The target is an acetyl esterase/lipase from Micrococcales: MLPSALFLGYPNADMTLSQPSISEKGQGWGLDEPDLAWFIEQWVPAPRDRAHPQNSPLHATADGLPPVVLITAEHDPLRDEGELLAEKLRRAGVPVQHHQECGLVHGFFGLTHISPAAARATDRAFERFGTLLR

The starting design was a 68-residue minibinder: MTWRIRKDATPDEILRVMREAALSALLVTRDGVVAPQYGLSRSPDGRYATKARQEPDGDVLLERIERR

A model of the two together, with the target as the first chain:
Amino acid sequence: MLPSALFLGYPNADMTLSQPSISEKGQGWGLDEPDLAWFIEQWVPAPRDRAHPQNSPLHATADGLPPVVLITAEHDPLRDEGELLAEKLRRAGVPVQHHQECGLVHGFFGLTHISPAAARATDRAFERFGTLLR
Amino acid sequence: MTWRIRKDATPDEILRVMREAALSALLVTRDGVVAPQYGLSRSPDGRYATKARQEPDGDVLLERIERR
Repeated sequence: MLPSALFLGYPNADMTLSQPSISEKGQGWGLDEPDLAWFIEQWVPAPRDRAHPQNSPLHATADGLPPVVLITAEHDPLRDEGELLAEKLRRAGVPVQHHQECGLVHGFFGLTHISPAAARATDRAFERFGTLLR
Repeated sequence: MTWRIRKDATPDEILRVMREAALSALLVTRDGVVAPQYGLSRSPDGRYATKARQEPDGDVLLERIERR
């Protein structure tokens, strides 16, 4: 039986796409703003539902959450909403390890085979989560 | 392509599958692993995602979904 823990890598915490990093990093870094909007439309087709706590963790209660490892990437349109989520969880008393990885992009866990920096960051993130599971 | 995280998986098994699938969200509870409700694990170029599904037996099934 394992201890409870939550892993959140570059989370999509605000399905309304309202945070500043959306436009700041929303072109040229791999995950462009139109692509992100397309994914959200497939997942939550009705715009009125996107702010609902079930779809946007930034609006959900943090009560009862276990310890969290939360990773953000510097060059990610979702960077700011991940930072805001980490802050919200900490204010609620949830133990949070938040680490923002300089120089990396959204989805960098999938780039480990070609980027030593992505590989090192991914190893750190999963090692941190592994310590919570012991 | 699919992967499976068993409800009785060890920490090393969980981390191995997360690495193989590039999975970016997972909740572990005292009753087992829980499929993430916080969105899809997306590829860096937006071409695919890994979707997690809660199986009735308590396992989590991971499936790669391609954007066409």

At the site, the binder's second strand paired with the target strand running from A5 to G9. Its first helix lay against a hydrophobic patch around target F126, F129 and L133, while its loops and fourth strand reached a target helix carrying D35, W38, F39 and W43. All structures and binding outcomes here were computed, and none was measured. Each design was made from the best one so far, called the parent sequence.

The first design combined M18K and R30M. Binder M18, in the first helix, sat among target F7, F126 and F129, and loop residue R30 touched target M1. Predicted binding was far weaker than that of the parent sequence, and no reliable complex emerged. Burying a charged lysine among aromatic rings was the likelier problem, though the changes were not tested separately.

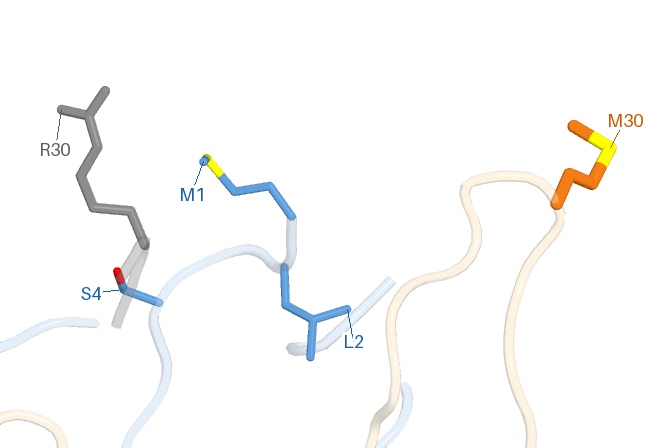
R30M near target M1, L2 and S4, with the variant overlaid on the earlier pose (old side chain gray, new one orange, target residues blue). These views use one predicted model apiece and draw its polar contacts as dashes; the description keeps to bonds found in a majority of the models.

R67N changed a binder loop arginine that lay against target W38 and formed a salt bridge with target D35. Modelled engagement with the target likely held steady. The asparagine made no lasting contact, and binder R42 lost its hydrogen bond to target N12. The salt bridge may have been worth little, as is common where water competes for the charges.

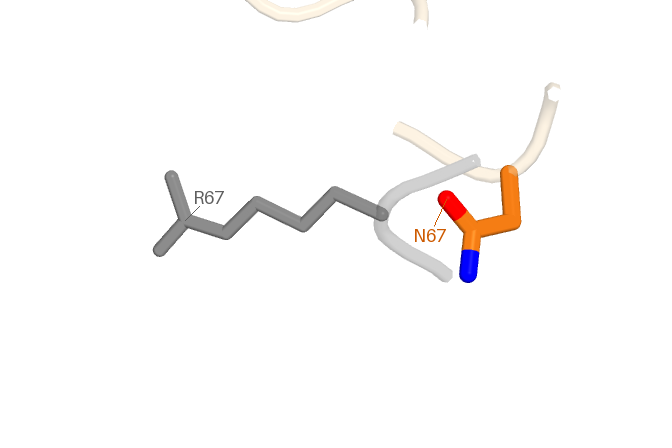
R67N, with the old binder overlaid on the new pose and no target residue close enough to draw.

A49N and K51H came together in the binder's fourth strand, where A49 touched target F39 and K51 touched target W43. The pair kept predicted affinity at the level of the parent sequence. The asparagine only grazed F39 and the histidine had no consistent partner, suggesting that neither original contact was essential.

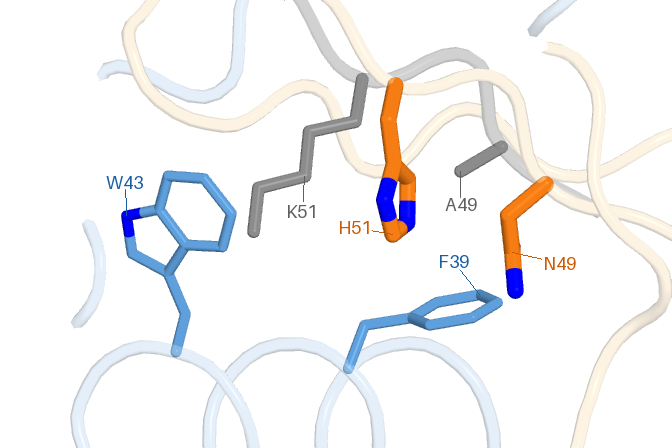
A49N and K51H beside target F39 and W43.

S24G and L40P altered two binder loops. S24 made a backbone hydrogen bond with target G9 and rested against target G9, Y10 and F109, while L40 lay on target F39 and W43. Set against the parent sequence, this design's computed binding was better, and both changes were carried forward.

The glycine kept only the backbone bond and the proline kept the W43 contact, while binder P44 gained a backbone hydrogen bond with target L31. Glycine allows unusual backbone angles and proline restricts them, so the loops may have settled into a better shape. Neither change could be credited alone.

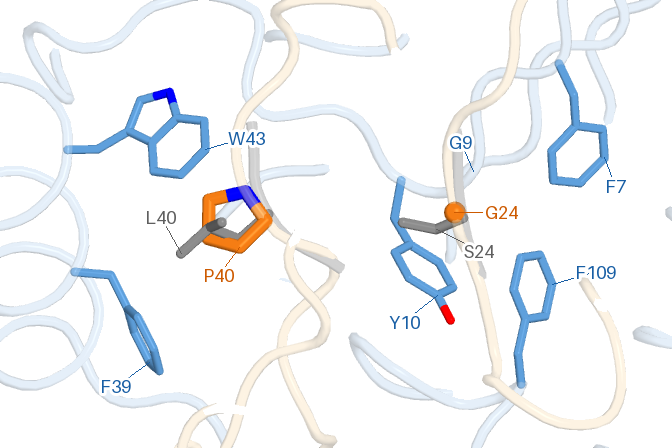
S24G and L40P with target F7, G9, Y10, F39, W43 and F109.

A25I and L27A shifted bulk along the binder's second strand. A25 had only brushed target F7 and L8, whereas L27 leaned on target L6 and P66. With both changes, the binder was expected to bind about equally well. The isoleucine met target L8 and P11, and the new alanine just skimmed target A5 and L6, so a gain at one position may have offset a loss at the other.

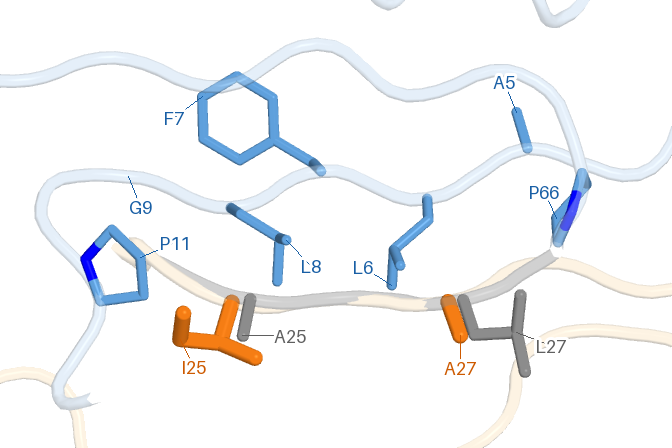
A25I and L27A along target A5 to G9, with P11 and P66.

L23R put a charge in place of a binder loop leucine that lightly touched target F7, F109 and F126. This variant's predicted binding was far weaker than the parent sequence's, and it could not be placed on the target with confidence. Arginine probably suited the aromatic surroundings poorly, or the leucine may have helped hold the loop in shape.

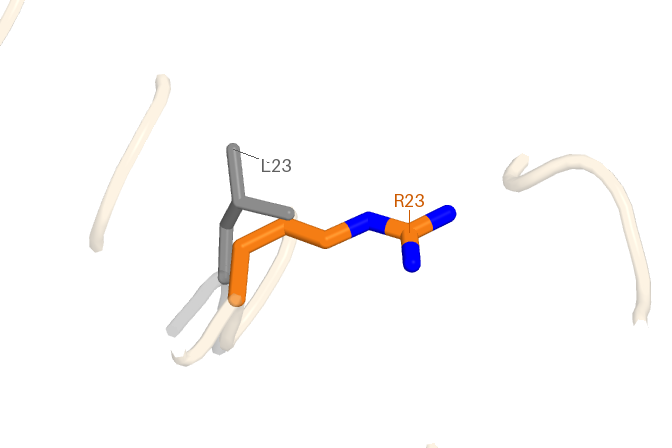
L23R, with no target residue near enough to be shown.

The next design paired A9L with R19Q. Binder A9, in a loop, grazed target L2, and R19, in the first helix, formed a salt bridge with target D123 while lying against target F126. Modelled engagement likely faded sharply. The leucine still only grazed L2, the glutamine kept F126 but lost the salt bridge, and binder I14 came away from target L133. The missing charge pair is a plausible cause, although A9L may have contributed.

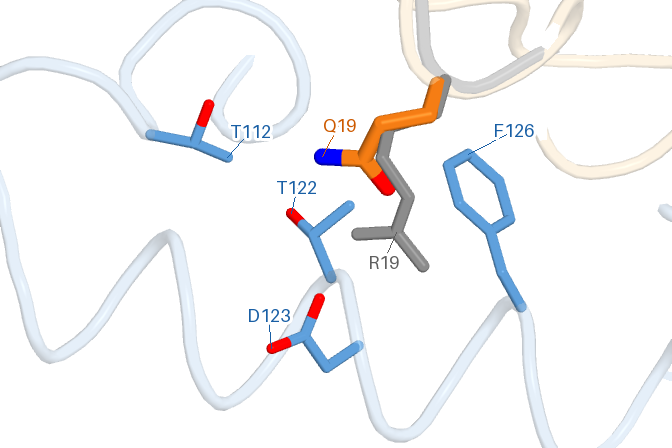
R19Q with target T112, T122, D123 and F126.

V28Y enlarged a residue in the binder's second strand that touched target L2 and L133 and shared a backbone hydrogen bond with target A5. The change left predicted affinity at baseline. The tyrosine kept the bond and the L133 contact. Both it and binder P11 lost target L2, but binder L15 now reached L133, so this edge of the interface seemed able to rearrange around a ring.

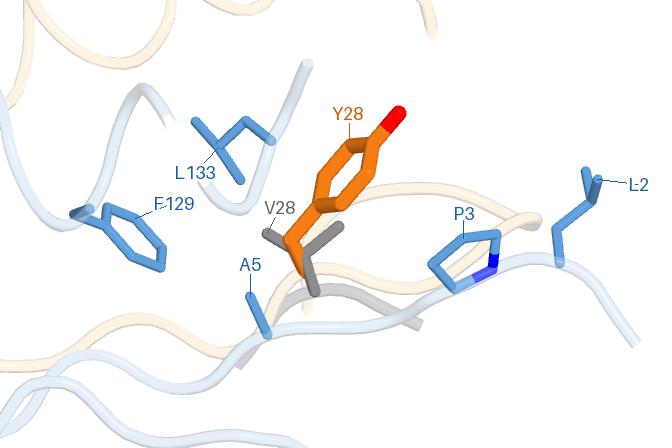
V28Y among target L2, P3, A5, F129 and L133.

V28L changed the same valine, this time alongside Y38V, which shortened a binder loop tyrosine resting on target L8 and P57. Compared with the parent sequence, computed binding was worse. Leucine at 28 kept the same partners that tyrosine had there, while valine at 38 held L8 but lost P57. Binder P11 and I14 also lost contact with target R134 and L133, respectively. Since position 28 had already tolerated a larger residue, Y38V was the likelier cause.

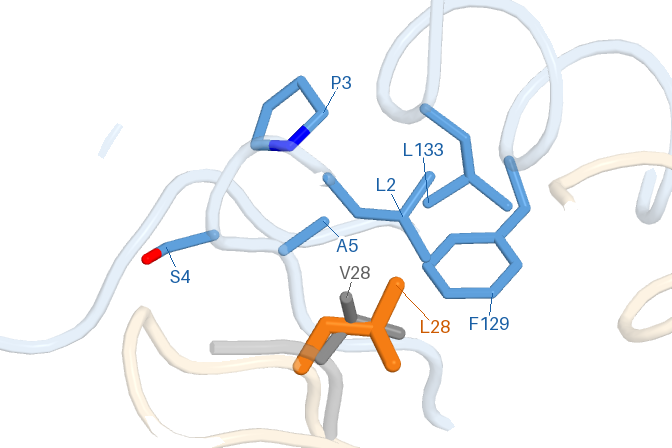
V28L with target L2 to A5, F129 and L133.

L23V and G24S changed neighbors in a binder loop, where L23 skimmed target F7, F109 and F126, and G24 bonded to the backbone of target G9. With these changes, the binder was predicted to bind worse. The valine made the same light contacts, and the serine regained its packing against target G9, Y10 and F109, so the contacts did not explain the drop. The loop may prefer glycine, or it may have been strained by the branched valine.

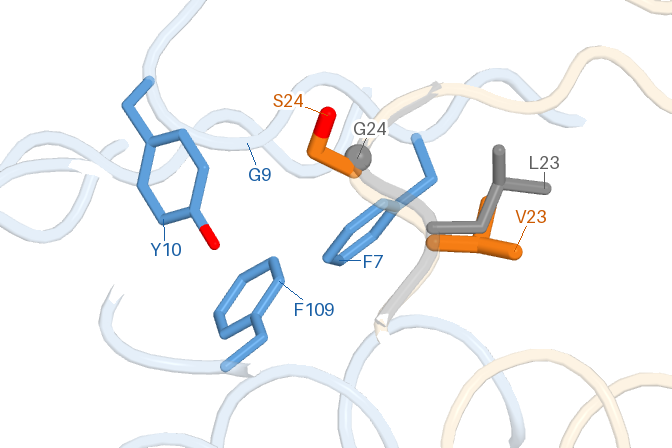
L23V and G24S near target F7, G9, Y10 and F109.

L15A trimmed a leucine in the binder's first helix that lay against target F126 and G130. The variant's predicted binding was weaker than that of the parent sequence. Alanine made no stable contact, presumably because it was too short to reach the target helix.

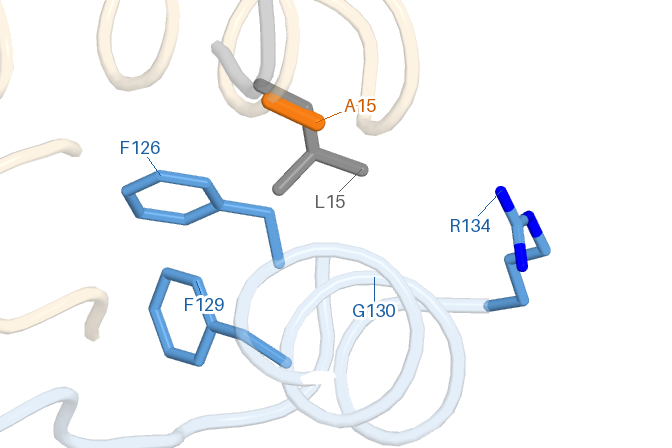
L15A opposite target F126, F129, G130 and R134.

L26F changed a residue in the binder's second strand whose link to the target was a backbone hydrogen bond with F7. Engagement in the model likely fell steeply. The bond survived, the ring reached target F129, and binder R30 gained a backbone hydrogen bond to target S4, though binder L27 lost target P66. Those contacts hardly account for so large a loss. The ring may have crowded the space between the binder's strand and helix.

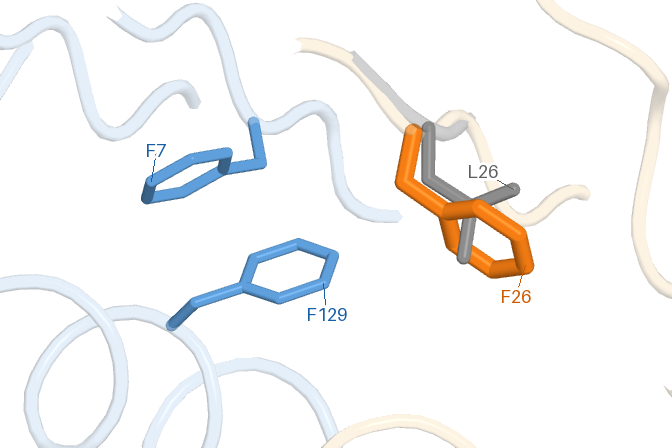
L26F beside target F7 and F129.

R67A removed the binder loop arginine that met target D35 and W38. Relative to the parent sequence, computed affinity stayed level. The alanine only brushed target F39, and binder R42 lost contact with target L31. As with R67N, the salt bridge to D35 appeared dispensable.

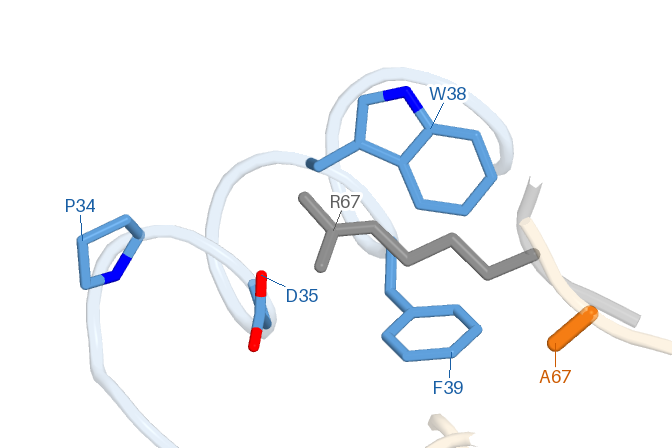
R67A with target P34, D35, W38 and F39.

A49I enlarged the alanine in the binder's fourth strand that touched target F39. Predicted binding was judged equivalent to the parent sequence's. The isoleucine also sat on F39, while binder P44 lost its backbone bond with target L31. The extra bulk found no new partner, which may be why it brought no benefit.

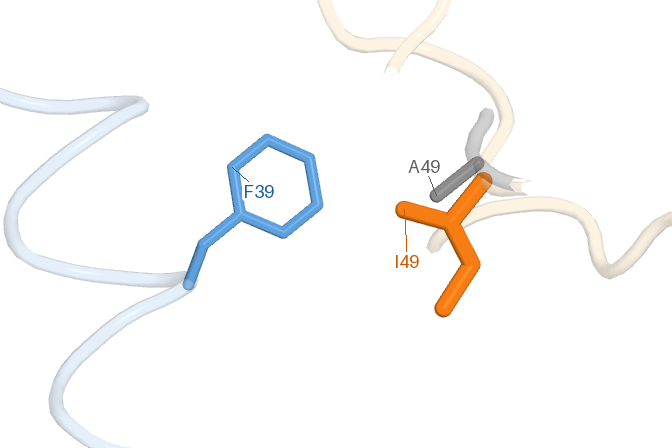
A49I against target F39.

R68K exchanged one positive residue for another at the binder's C-terminus, where the arginine had no persistent contact with the target. The binder was expected to bind equally well with this change. Lysine had no partner either, consistent with a position outside the interface.

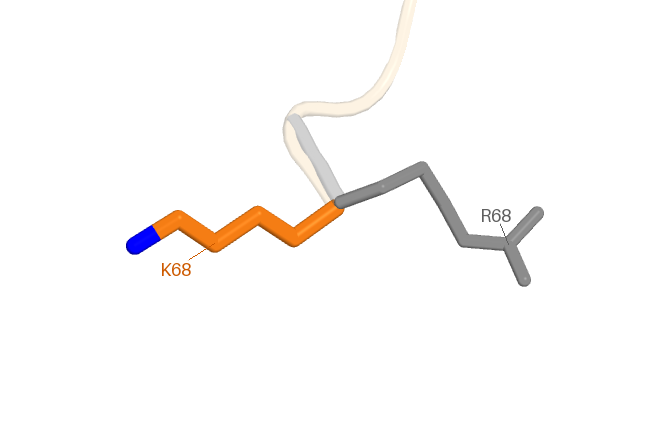
R68K, with no target residue within drawing distance.

L15E placed a negative charge in the binder's first helix, replacing the leucine that touched target F126 and G130. Predicted binding was far stronger, and this design became the parent sequence, carrying L15E along with S24G and L40P.

The glutamate still lay against F126. Farther away, binder P36 gained contact with target L6, and binder Y38 gained contact with target P11 and a backbone hydrogen bond with target N12. Unlike alanine, glutamate is probably long enough to reach the ring, and unlike leucine it can offer a charged tip to water. Attraction to nearby target R134 is possible, but no salt bridge was seen, and the local contacts did not explain the size of the gain.

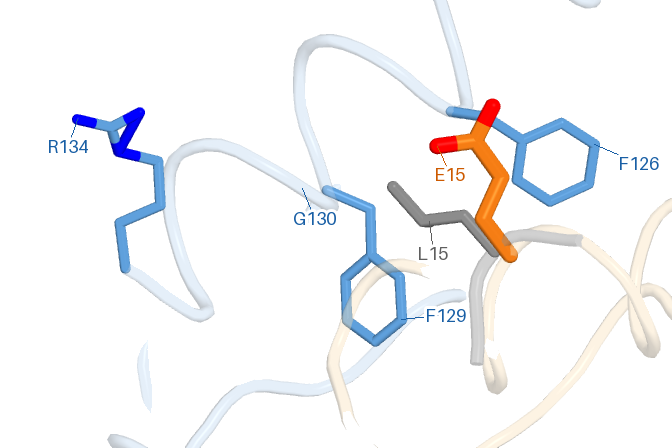
L15E opposite target F126, F129, G130 and R134.

L26Q put a polar side chain on the binder strand residue whose backbone paired with target F7. Modelled engagement likely faded drastically, leaving no trustworthy bound structure. Together with L26F, this suggested that the position needs both the shape and the hydrophobicity of leucine, perhaps to support the binder's own fold.

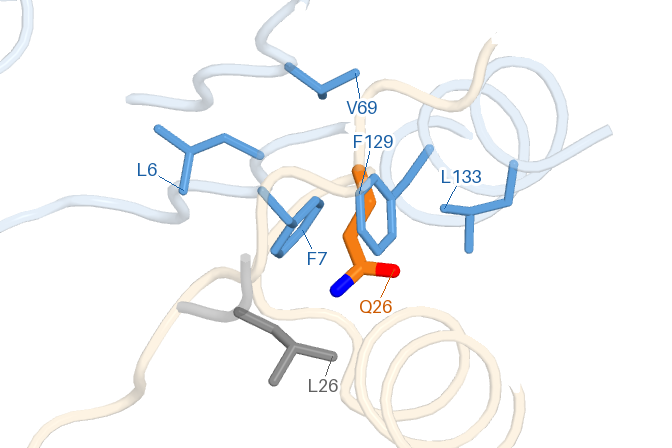
L26Q overlaid on the earlier pose, with target L6, F7, V69, F129 and L133.

E66R reversed a charge in the binder's fifth strand, where the glutamate made only glancing contact with target W38. Against the parent sequence, it greatly lowered predicted affinity, and no dependable complex was found. So slight a contact does not explain the result. The reversal may have upset charge interactions within the binder.

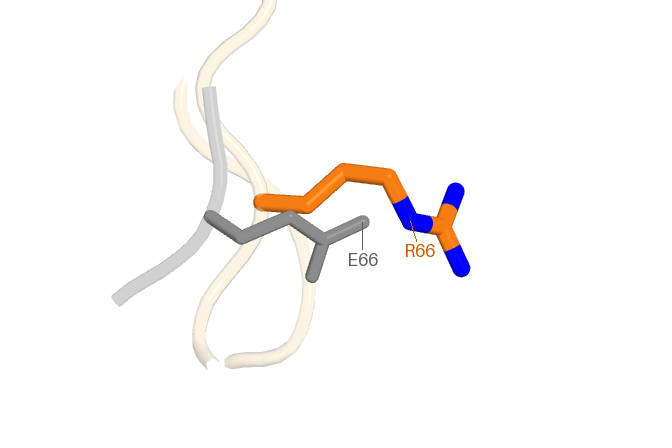
E66R, with no target residue close enough to appear.

The best design overall carried L15E, S24G and L40P. It had a confidently modelled interface and was predicted to bind far better than the starting design: MTWRIRKDATPDEIERVMREAALGALLVTRDGVVAPQYGPSRSPDGRYATKARQEPDGDVLLERIERR

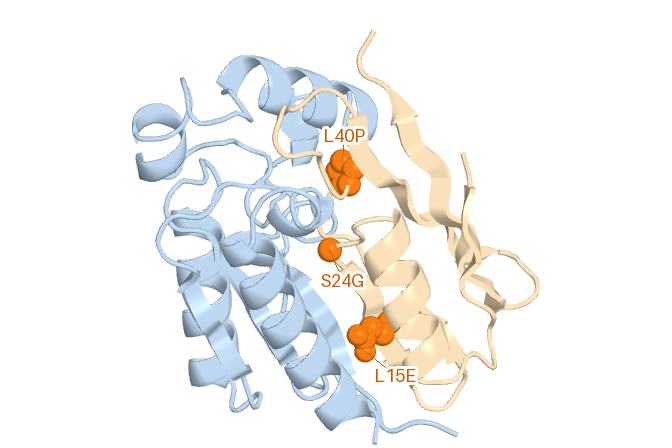
The final complex, with the target pale blue, the binder pale orange and the side chains changed by L15E, S24G and L40P as orange spheres.

The predictions favor a binder that pairs with the target's strand and covers the aromatic patch beside it. Binder G24, L26 and V28 supplied the backbone bonds to target G9, F7 and A5. Position 26 did best as leucine, while 28 also accepted tyrosine. On the binder's helix, the favored arrangement was glutamate at 15 reaching target F126, a hydrophobic M18 among the target's phenylalanines, and a positive R19 facing target D123. In the binder's loops it was leucine at 23, glycine at 24 together with proline at 40, and a large aromatic residue at 38. The evidence for 18, 19, 24, 38 and 40 came only from paired changes, so it is less certain.

Binder positions 49, 51, 67 and 68 tolerated the changes tried but offered no predicted gain. The predictions argue against a very short side chain at 15, arginine at 23 or 66, and an aromatic or polar residue at 26. More tentatively, they also argue against burying a charge at 18, removing the charge at 19 or shrinking 38.